Designing a nanobody against a BrnT family toxin

The site on this bacterial BrnT family toxin mixes aromatic and aliphatic side chains with acidic ones, spread over strands and loops. The chemical problem is that covering a greasy surface is generally favorable, whereas taking water away from a polar group is costly unless it finds a new partner.

Target sequence: MFYEWDDSKAQVNAIKHGVEFKKIGQFDWDTAVVDLDHRKDFVESRYIAAGYIKDRLHIAVFTIRDENVSLIGLLKANSREIKRYEKKT

Starting nanobody: QVQLQESGGGLVQAGGSLRLSCAASGITVSRSIAAWYRQTPGKQRERIAIILRTGRDQYVDSVKGRFTISRDDAKNTMYLQMNSLIPEDTAVYYCNLVVLRRYRAESFWGRGTQVTVSS

The two are predicted to dock like this:
Amino acid sequence: MFYEWDDSKAQVNAIKHGVEFKKIGQFDWDTAVVDLDHRKDFVESRYIAAGYIKDRLHIAVFTIRDENVSLIGLLKANSREIKRYEKKT
Amino acid sequence: QVQLQESGGGLVQAGGSLRLSCAASGITVSRSIAAWYRQTPGKQRERIAIILRTGRDQYVDSVKGRFTISRDDAKNTMYLQMNSLIPEDTAVYYCNLVVLRRYRAESFWGRGTQVTVSS
Repeated sequence: MFYEWDDSKAQVNAIKHGVEFKKIGQFDWDTAVVDLDHRKDFVESRYIAAGYIKDRLHIAVFTIRDENVSLIGLLKANSREIKRYEKKT
Repeated sequence: QVQLQESGGGLVQAGGSLRLSCAASGITVSRSIAAWYRQTPGKQRERIAIILRTGRDQYVDSVKGRFTISRDDAKNTMYLQMNSLIPEDTAVYYCNLVVLRRYRAESFWGRGTQVTVSS
């Protein structure tokens, strides 16, 4: 399994959120909380995961294409997202 | 070693029902994103149903209301209940598990089971 992404989306994400997509390789899936995006359209189904990169909770937005995780967004979690994560764990 | 084994396929008349099973070994279904795909000759494999670790499920419009994805954690098995079958449901059905572990997500596939719906 390999992570993949659009390089232009990665650049936009780094400017907007200050997080490089390559950090997904340090994302801890064992303790992550994964849910579906709130969208109605199954074809555009996205996953939202809250999980740690080192000691910082992050939000990863992704799809699964064939056998790869296709990363769409990666950002540090805000206080509301942290509280939501703590209630579910 | 991870293995996925589909079963429950076969020939069924239109309007009938089938229950597909996907038994897993070497991985835990309840800790995975589980999905069913289907493929007809000459077309790309289509994801038709998905179930998250939380139990939240979602379906493609063409099967919504007729198919139900589920899992049995005690048997480490996921299922696809297929009701009100139509000839257009004829395909090879594949189970897929995306296993989430510490720093990696890994995708595993079954070998497929044929479903044939006759008119």

Every structure and outcome here is a computed prediction, untested by experiment. Numbering runs sequentially along each chain and follows no antibody scheme. All mutations are in the binder, and each step starts from the best design so far and is compared with it.

At the start, the binder's CDR2 loop and nearby framework cover target D35, L36, F42 and Y47, while its CDR3 loop meets target W29, V34, I64 and E67.

Problem 1. Does A105→I leave the predicted affinity intact?

Solution. Predicted affinity actually increases greatly. In CDR3, alanine only grazes target V69, whereas isoleucine packs against target M1, W29, F62 and V69. The larger side chain probably fills a hydrophobic hollow that a methyl group cannot. The mutation is kept.

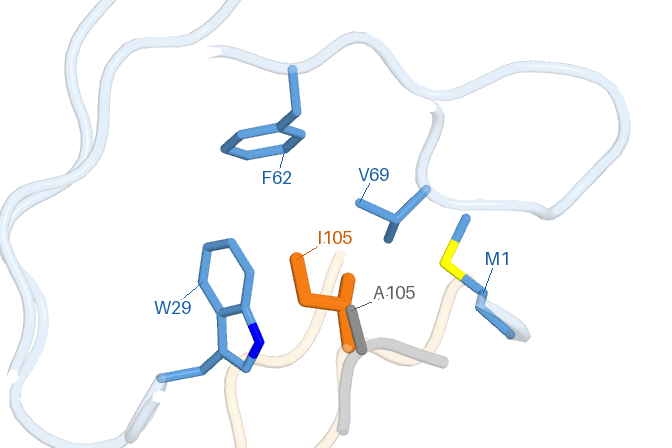
A105→I, with the old side chain gray, the new one orange, and target M1, W29, F62 and V69 blue. In every panel, a dashed line is a polar contact in that particular model; the discussion ignores those that don't recur across predictions.

Problem 2. Is the R56→S/R104→G/E106→D version expected to bind better than the best design so far?

Solution. No, they are predicted to be on par, and nothing is kept. In CDR2, serine gives up arginine's salt bridge to target D35 and hydrogen bond to target H38. CDR3 positions 104 and 106 stay peripheral. Binder Y103 loses contacts too, but binder R53 gains a hydrogen bond to the target A32 backbone, perhaps compensating.

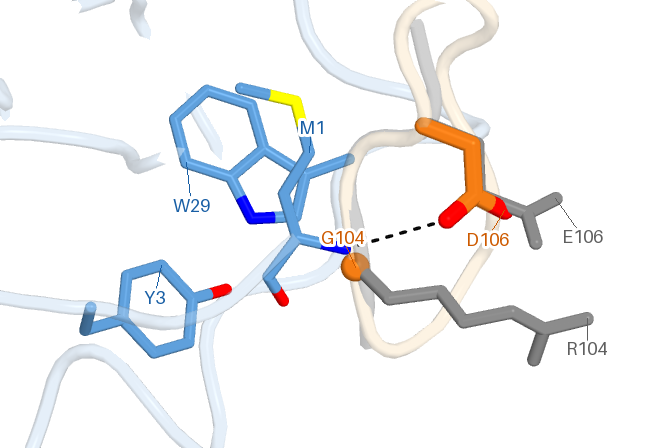
R104→G/E106→D beside target M1, Y3 and W29.

Problem 3. Does S107→N hurt modelled binding?

Solution. No, modelled binding is essentially unchanged. This CDR3 position trades packing on target M1 for glancing contact with target I64 and E67. Serine stays.

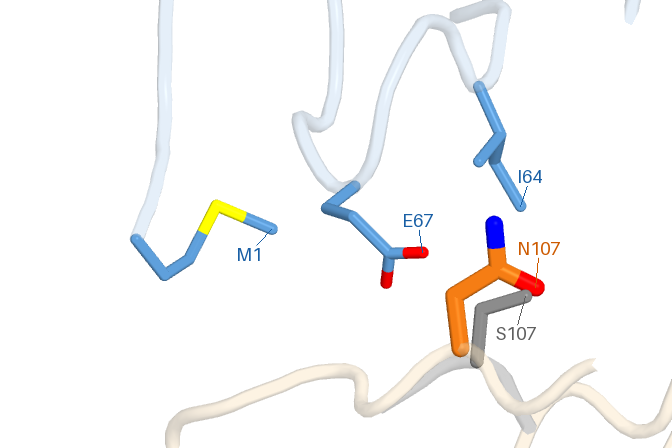
S107→N with target M1, I64 and E67.

Problem 4. Would I33→F/R56→H/Y103→I help or hurt the predicted interaction?

Solution. It is predicted to hurt badly and is dropped. Previously, I33 in the binder's CDR1 touched target V34, binder R56 paired with target D35, and Y103 in CDR3 lay against target Q26, F27 and D28. The variant cannot be placed reliably, so contacts cannot identify the cause.

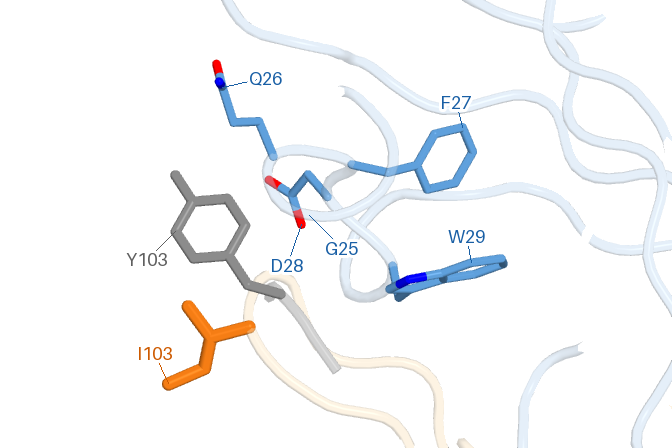
Y103→I, laid onto the earlier design's pose, near target Q26, F27 and D28.

Problem 5. Does R56→L/L100→A/R104→K reduce computed affinity?

Solution. Yes, computed affinity seems to fall sharply, and the set is discarded. No trustworthy pose emerges. Shortening binder L100, which rested on target W29, may remove useful CDR3 packing, but leucine at 56 also forfeits a salt bridge, and the effects cannot be separated.

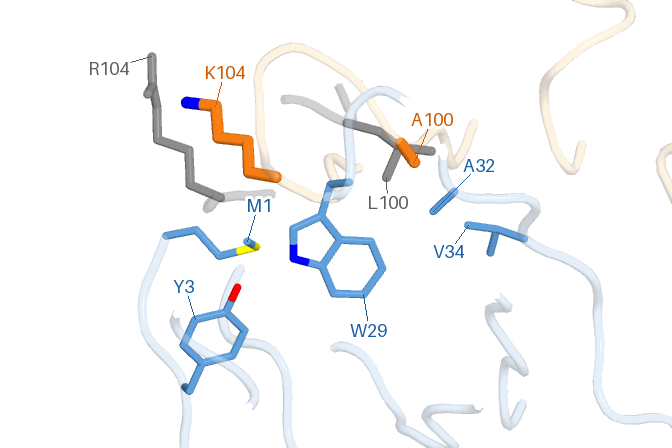
L100→A/R104→K with target M1, Y3, W29, A32 and V34.

Problem 6. Does I50→L/R101→Y/Y103→T leave predicted affinity intact?

Solution. Yes, predicted affinity is intact, with no gain to carry forward. In CDR2, L50 retains target L36 but releases F42 and Y47. In CDR3, position 101 loses its backbone hydrogen bond to target D30 while binder R102 gains one. Binder T103 preserves the bond to target Y3, which uses the binder's backbone and so needs no ring.

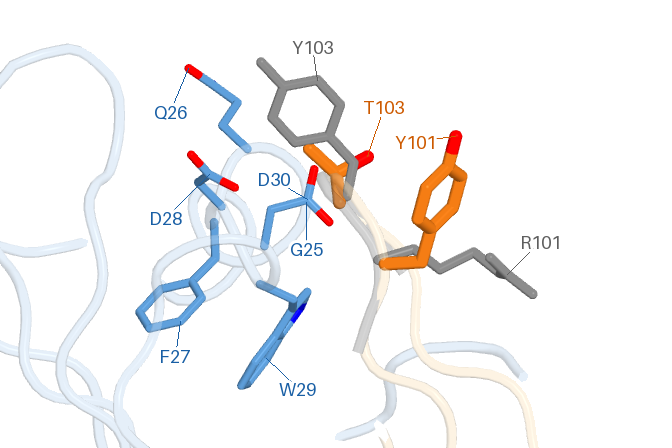
R101→Y/Y103→T alongside the target stretch from G25 to D30.

Problem 7. Is the L100→V/Y103→I/I105→D version predicted to be the better binder?

Solution. No, it is predicted to be much poorer and is rejected. Its placement is uncertain. Aspartate at 105 would bring a charge to the greasy patch around target W29 and F62, a plausible penalty, although the other two mutations could also contribute.

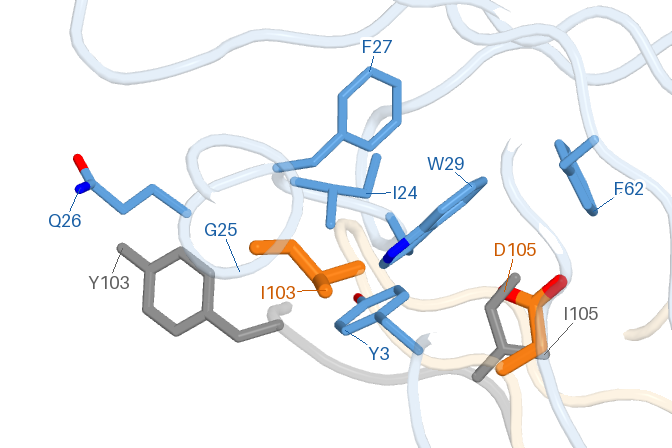
Y103→I/I105→D, laid onto the earlier design's pose, near target Y3, F27, W29 and F62.

Problem 8. Does R102→N hurt computed binding?

Solution. Yes, computed binding suffers, so arginine stays. Arginine at this CDR3 position only skims the target, whereas asparagine makes backbone hydrogen bonds with target W29 and D30. However, target D30 loses its salt bridge with binder R31 and its backbone bond with binder R101, which may outweigh the gain.

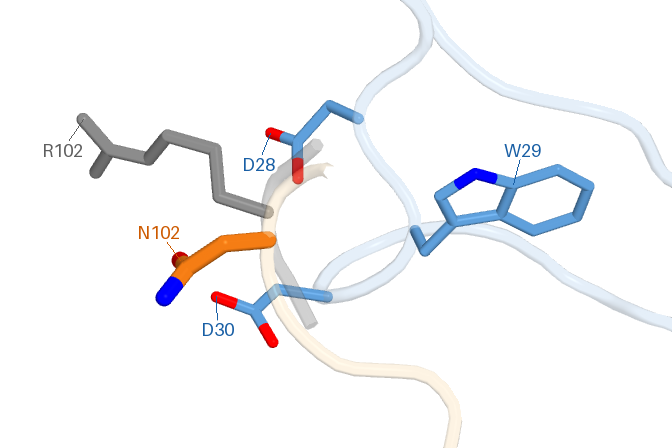
R102→N beside target D28, W29 and D30.

Problem 9. Would Y59→T help or hurt the modelled interaction?

Solution. Neither, really, in the prediction, and it is not kept. This CDR2 tyrosine merely brushes target F42, so little seems to be lost when threonine makes no lasting contact.

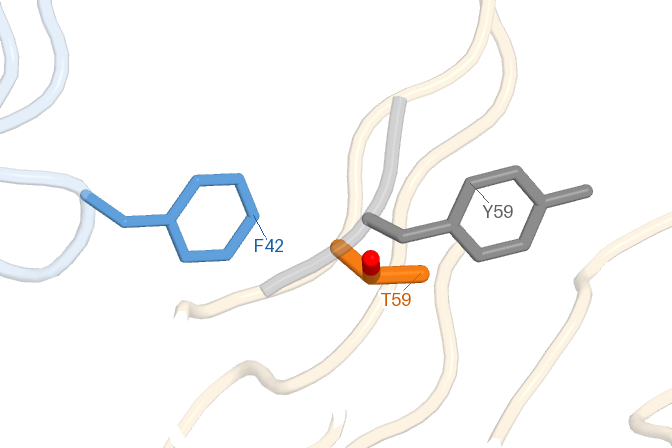
Y59→T near target F42.

Problem 10. Does R102→N/R104→G/S107→N reduce predicted affinity?

Solution. No, predicted affinity seems to increase, and all three mutations are kept. The pose shifts, and binder N102 now pairs backbones with target M1 and hydrogen bonds to target D28, D30 and the W29 backbone. Its small amide appears to suit this acidic loop. Binder G104 and N107 make only light contact, while binder I33 gains packing on target Y47, and binder L52 on target V34 and L36.

Alone, R102→N was unfavorable and S107→N neutral. Glycine's flexibility may let the loop settle differently, but no variant isolates that effect, so the credit belongs to the combination.

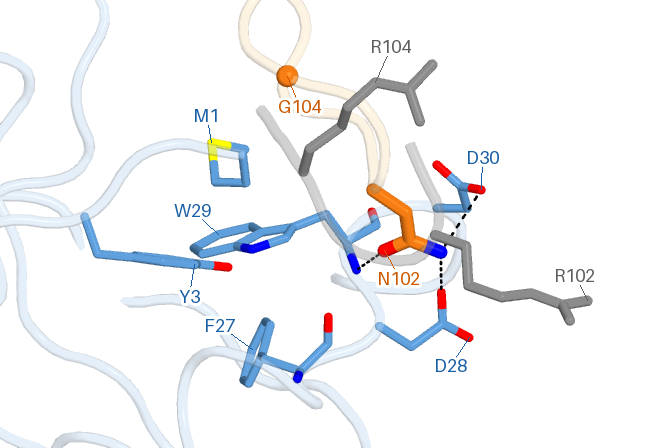
R102→N/R104→G with target M1, D28, W29 and D30.

Problem 11. Does R53→T leave computed affinity intact?

Solution. Yes, computed affinity holds. This CDR2 position exchanges a hydrogen bond to the target K88 backbone for one to the target V34 backbone, apparently an even trade. Arginine stays.

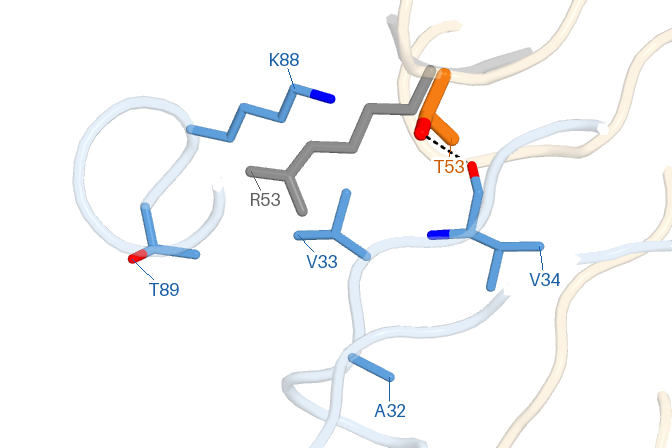
R53→T with target A32, V34 and K88.

Problem 12. Is the I50→V/R56→Y/L100→E version expected to outdo the best design so far?

Solution. No, it is expected to bind far more poorly and is dropped. Binder L100 was nestled among target M1, W29, F62 and I64, where burying glutamate would probably be costly. With three mutations and no dependable pose, that explanation remains tentative.

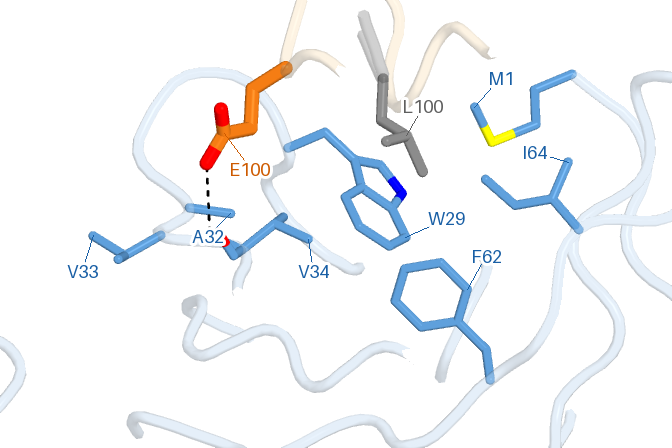
L100→E among target M1, W29, F62 and I64.

Problem 13. Does R56→Y/Y59→D/G104→M hurt predicted binding?

Solution. Yes, predicted binding is hurt severely, and none is kept. Binder Y56 packs against target L36 and H38 but lacks arginine's hydrogen bonds and salt bridge. The pose shifts, and binder T54 lets go of target D35. Positions 59 and 104 have little target contact before or after, though replacing glycine could restrict CDR3. No single mutation can be blamed.

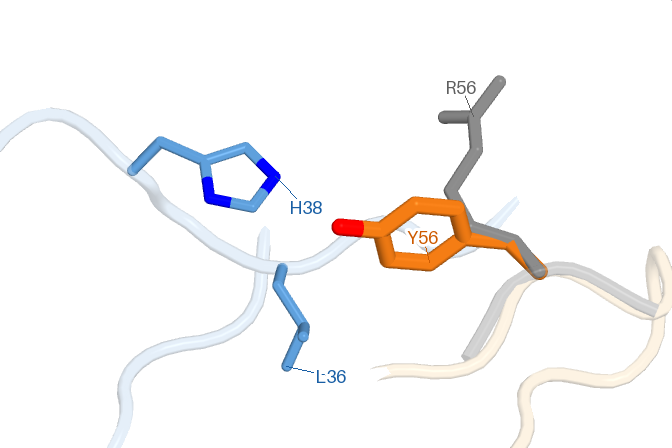
R56→Y near target L36 and H38, with the old binder laid onto the new pose.

Problem 14. Would T28→I help or hurt the computed interaction?

Solution. Neither: the computed interaction is about the same, and threonine stays. Neither side chain at this CDR1 position steadily touches the target, so the added hydrophobic surface presumably has nothing to cover.

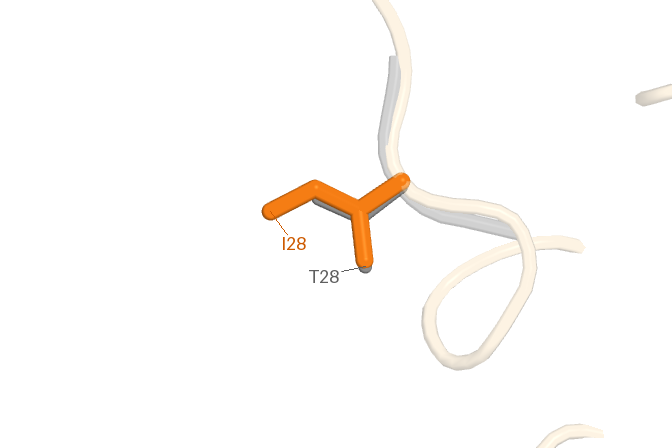
T28→I, with no target residue close enough to draw.

Problem 15. Does V98→T reduce modelled affinity?

Solution. No, modelled affinity seems to increase, and the mutation is kept. Valine in CDR3 grazed target I64, while the similarly shaped but polar threonine has no persistent target contact. Binder Q58 gains a hydrogen bond to the target R39 backbone, suggesting an indirect effect. The local contacts do not explain the gain.

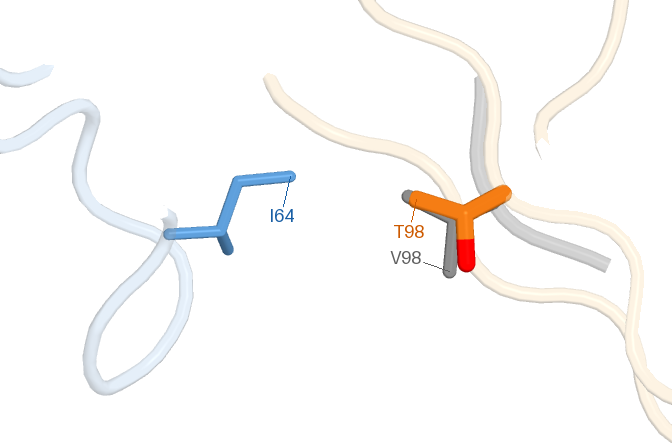
V98→T near target I64.

Problem 16. Does R56→Y/Y103→F/I105→K leave predicted affinity intact?

Solution. No, predicted affinity drops steeply, and the set is rejected. Binder K105 gains a salt bridge to target E67 but loses packing on target M1 and N68. Binder N102 loses its backbone pairing with target M1, and binder Y56 lacks arginine's bond to the target L36 backbone. Position 103 remains marginal. The new charge pair apparently cannot offset the combined losses.

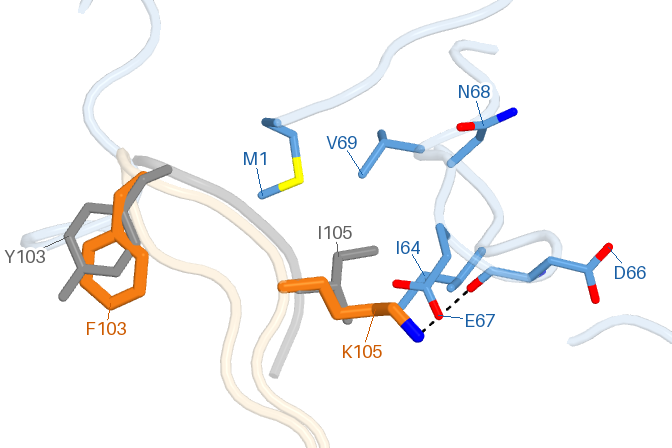
Y103→F/I105→K with target M1, I64, D66, E67 and N68.

Problem 17. Is the L100→Y version predicted to bind better?

Solution. No, it is a far poorer binder in the prediction, so leucine stays. Tyrosine still meets target W29, F62 and I64 but exchanges M1 for V34. Farther away, binder R47, L52 and T54 each lose an interaction. The bulky ring may fit this hollow only by disturbing the rest of the interface.

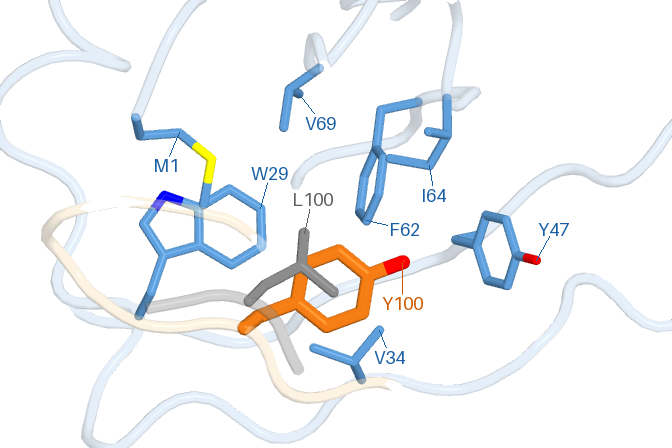
L100→Y among target M1, W29, V34, F62 and I64.

Problem 18. Does Q58→M hurt modelled binding?

Solution. Yes, modelled binding weakens greatly, so glutamine stays. Methionine preserves this CDR2 position's packing on target L36 and F42 but loses the hydrogen bonds to target S45 and the R39 backbone. Binder R47 and R56 also lose bonds to the target backbone. Since the two side chains are similar in size, the polar amide is probably what matters.

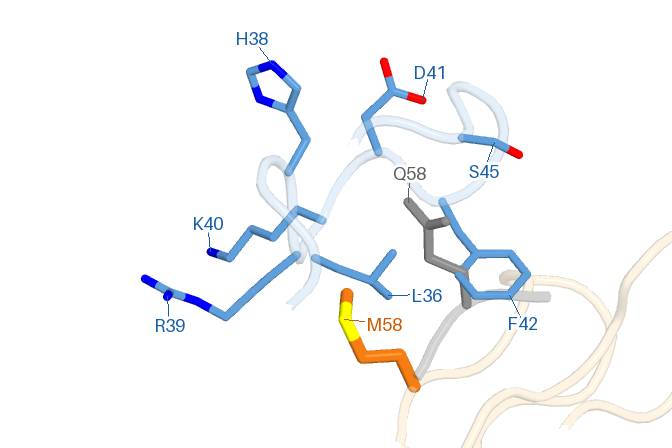
Q58→M with target L36, R39, F42 and S45.

Problem 19. Would D57→T help or hurt the predicted interaction?

Solution. Neither, really: predicted binding is level, and aspartate stays. Either residue at this CDR2 position only brushes target L36. Binder R47 loses its hydrogen bond to the target F42 backbone, suggesting that this bond alone is not decisive.

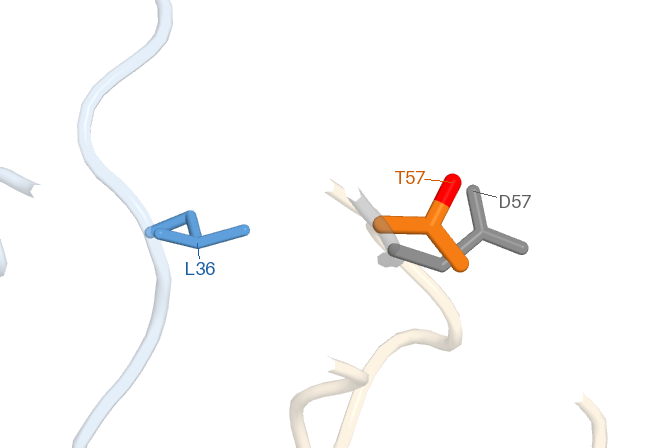
D57→T beside target L36.

The best design overall comes from step 15 and carries V98→T/R102→N/R104→G/A105→I/S107→N. It is predicted to bind far better than the start, and its interface is modelled with confidence.

Final sequence: QVQLQESGGGLVQAGGSLRLSCAASGITVSRSIAAWYRQTPGKQRERIAIILRTGRDQYVDSVKGRFTISRDDAKNTMYLQMNSLIPEDTAVYYCNLTVLRNYGIENFWGRGTQVTVSS

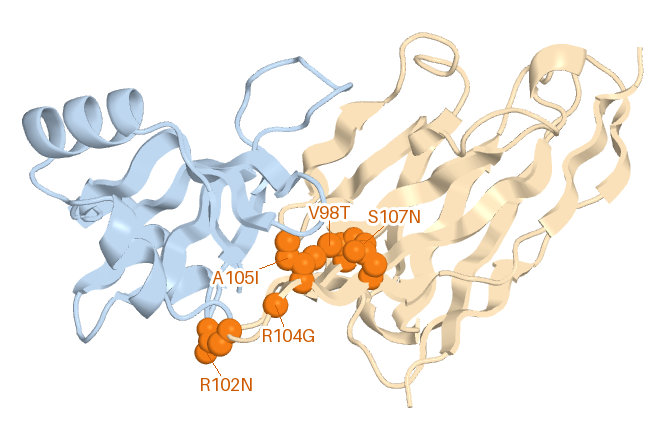
The whole final complex, with the target pale blue, the binder pale orange, and side chains that differ from the start as orange spheres.

The predictions favor aliphatic side chains at two CDR3 positions: leucine at 100, against target M1, W29, F62 and I64, and isoleucine at 105, against target M1, I64, E67 and N68. Size appears to matter, since alanine at 105 and tyrosine at 100 each fare much worse. Charge at either position is best avoided, though it was tried only alongside other mutations.

At the target's polar loops, the predictions favor amides. Binder Q58 combines packing with hydrogen bonds to target R39 and S45. Binder N102 engages target D28 through D30, but is favored only in the company of G104 and N107. Threonine is preferred to valine at binder position 98, for reasons that remain unclear.

Binder I33, R47, I50, L52, T54, R56 and V60 complete the interface over target V34 through L36, F42 and Y47. Every set placing histidine, leucine or tyrosine at 56 fares badly, yet one with serine is tolerated, so arginine is a prudent choice without being a demonstrated requirement. The mutations tried alone at binder positions 28, 53, 57 and 59 make little difference. Above all, the predictions favor keeping the snug hydrophobic fit at 100 and 105 and the hydrogen bonding at 58.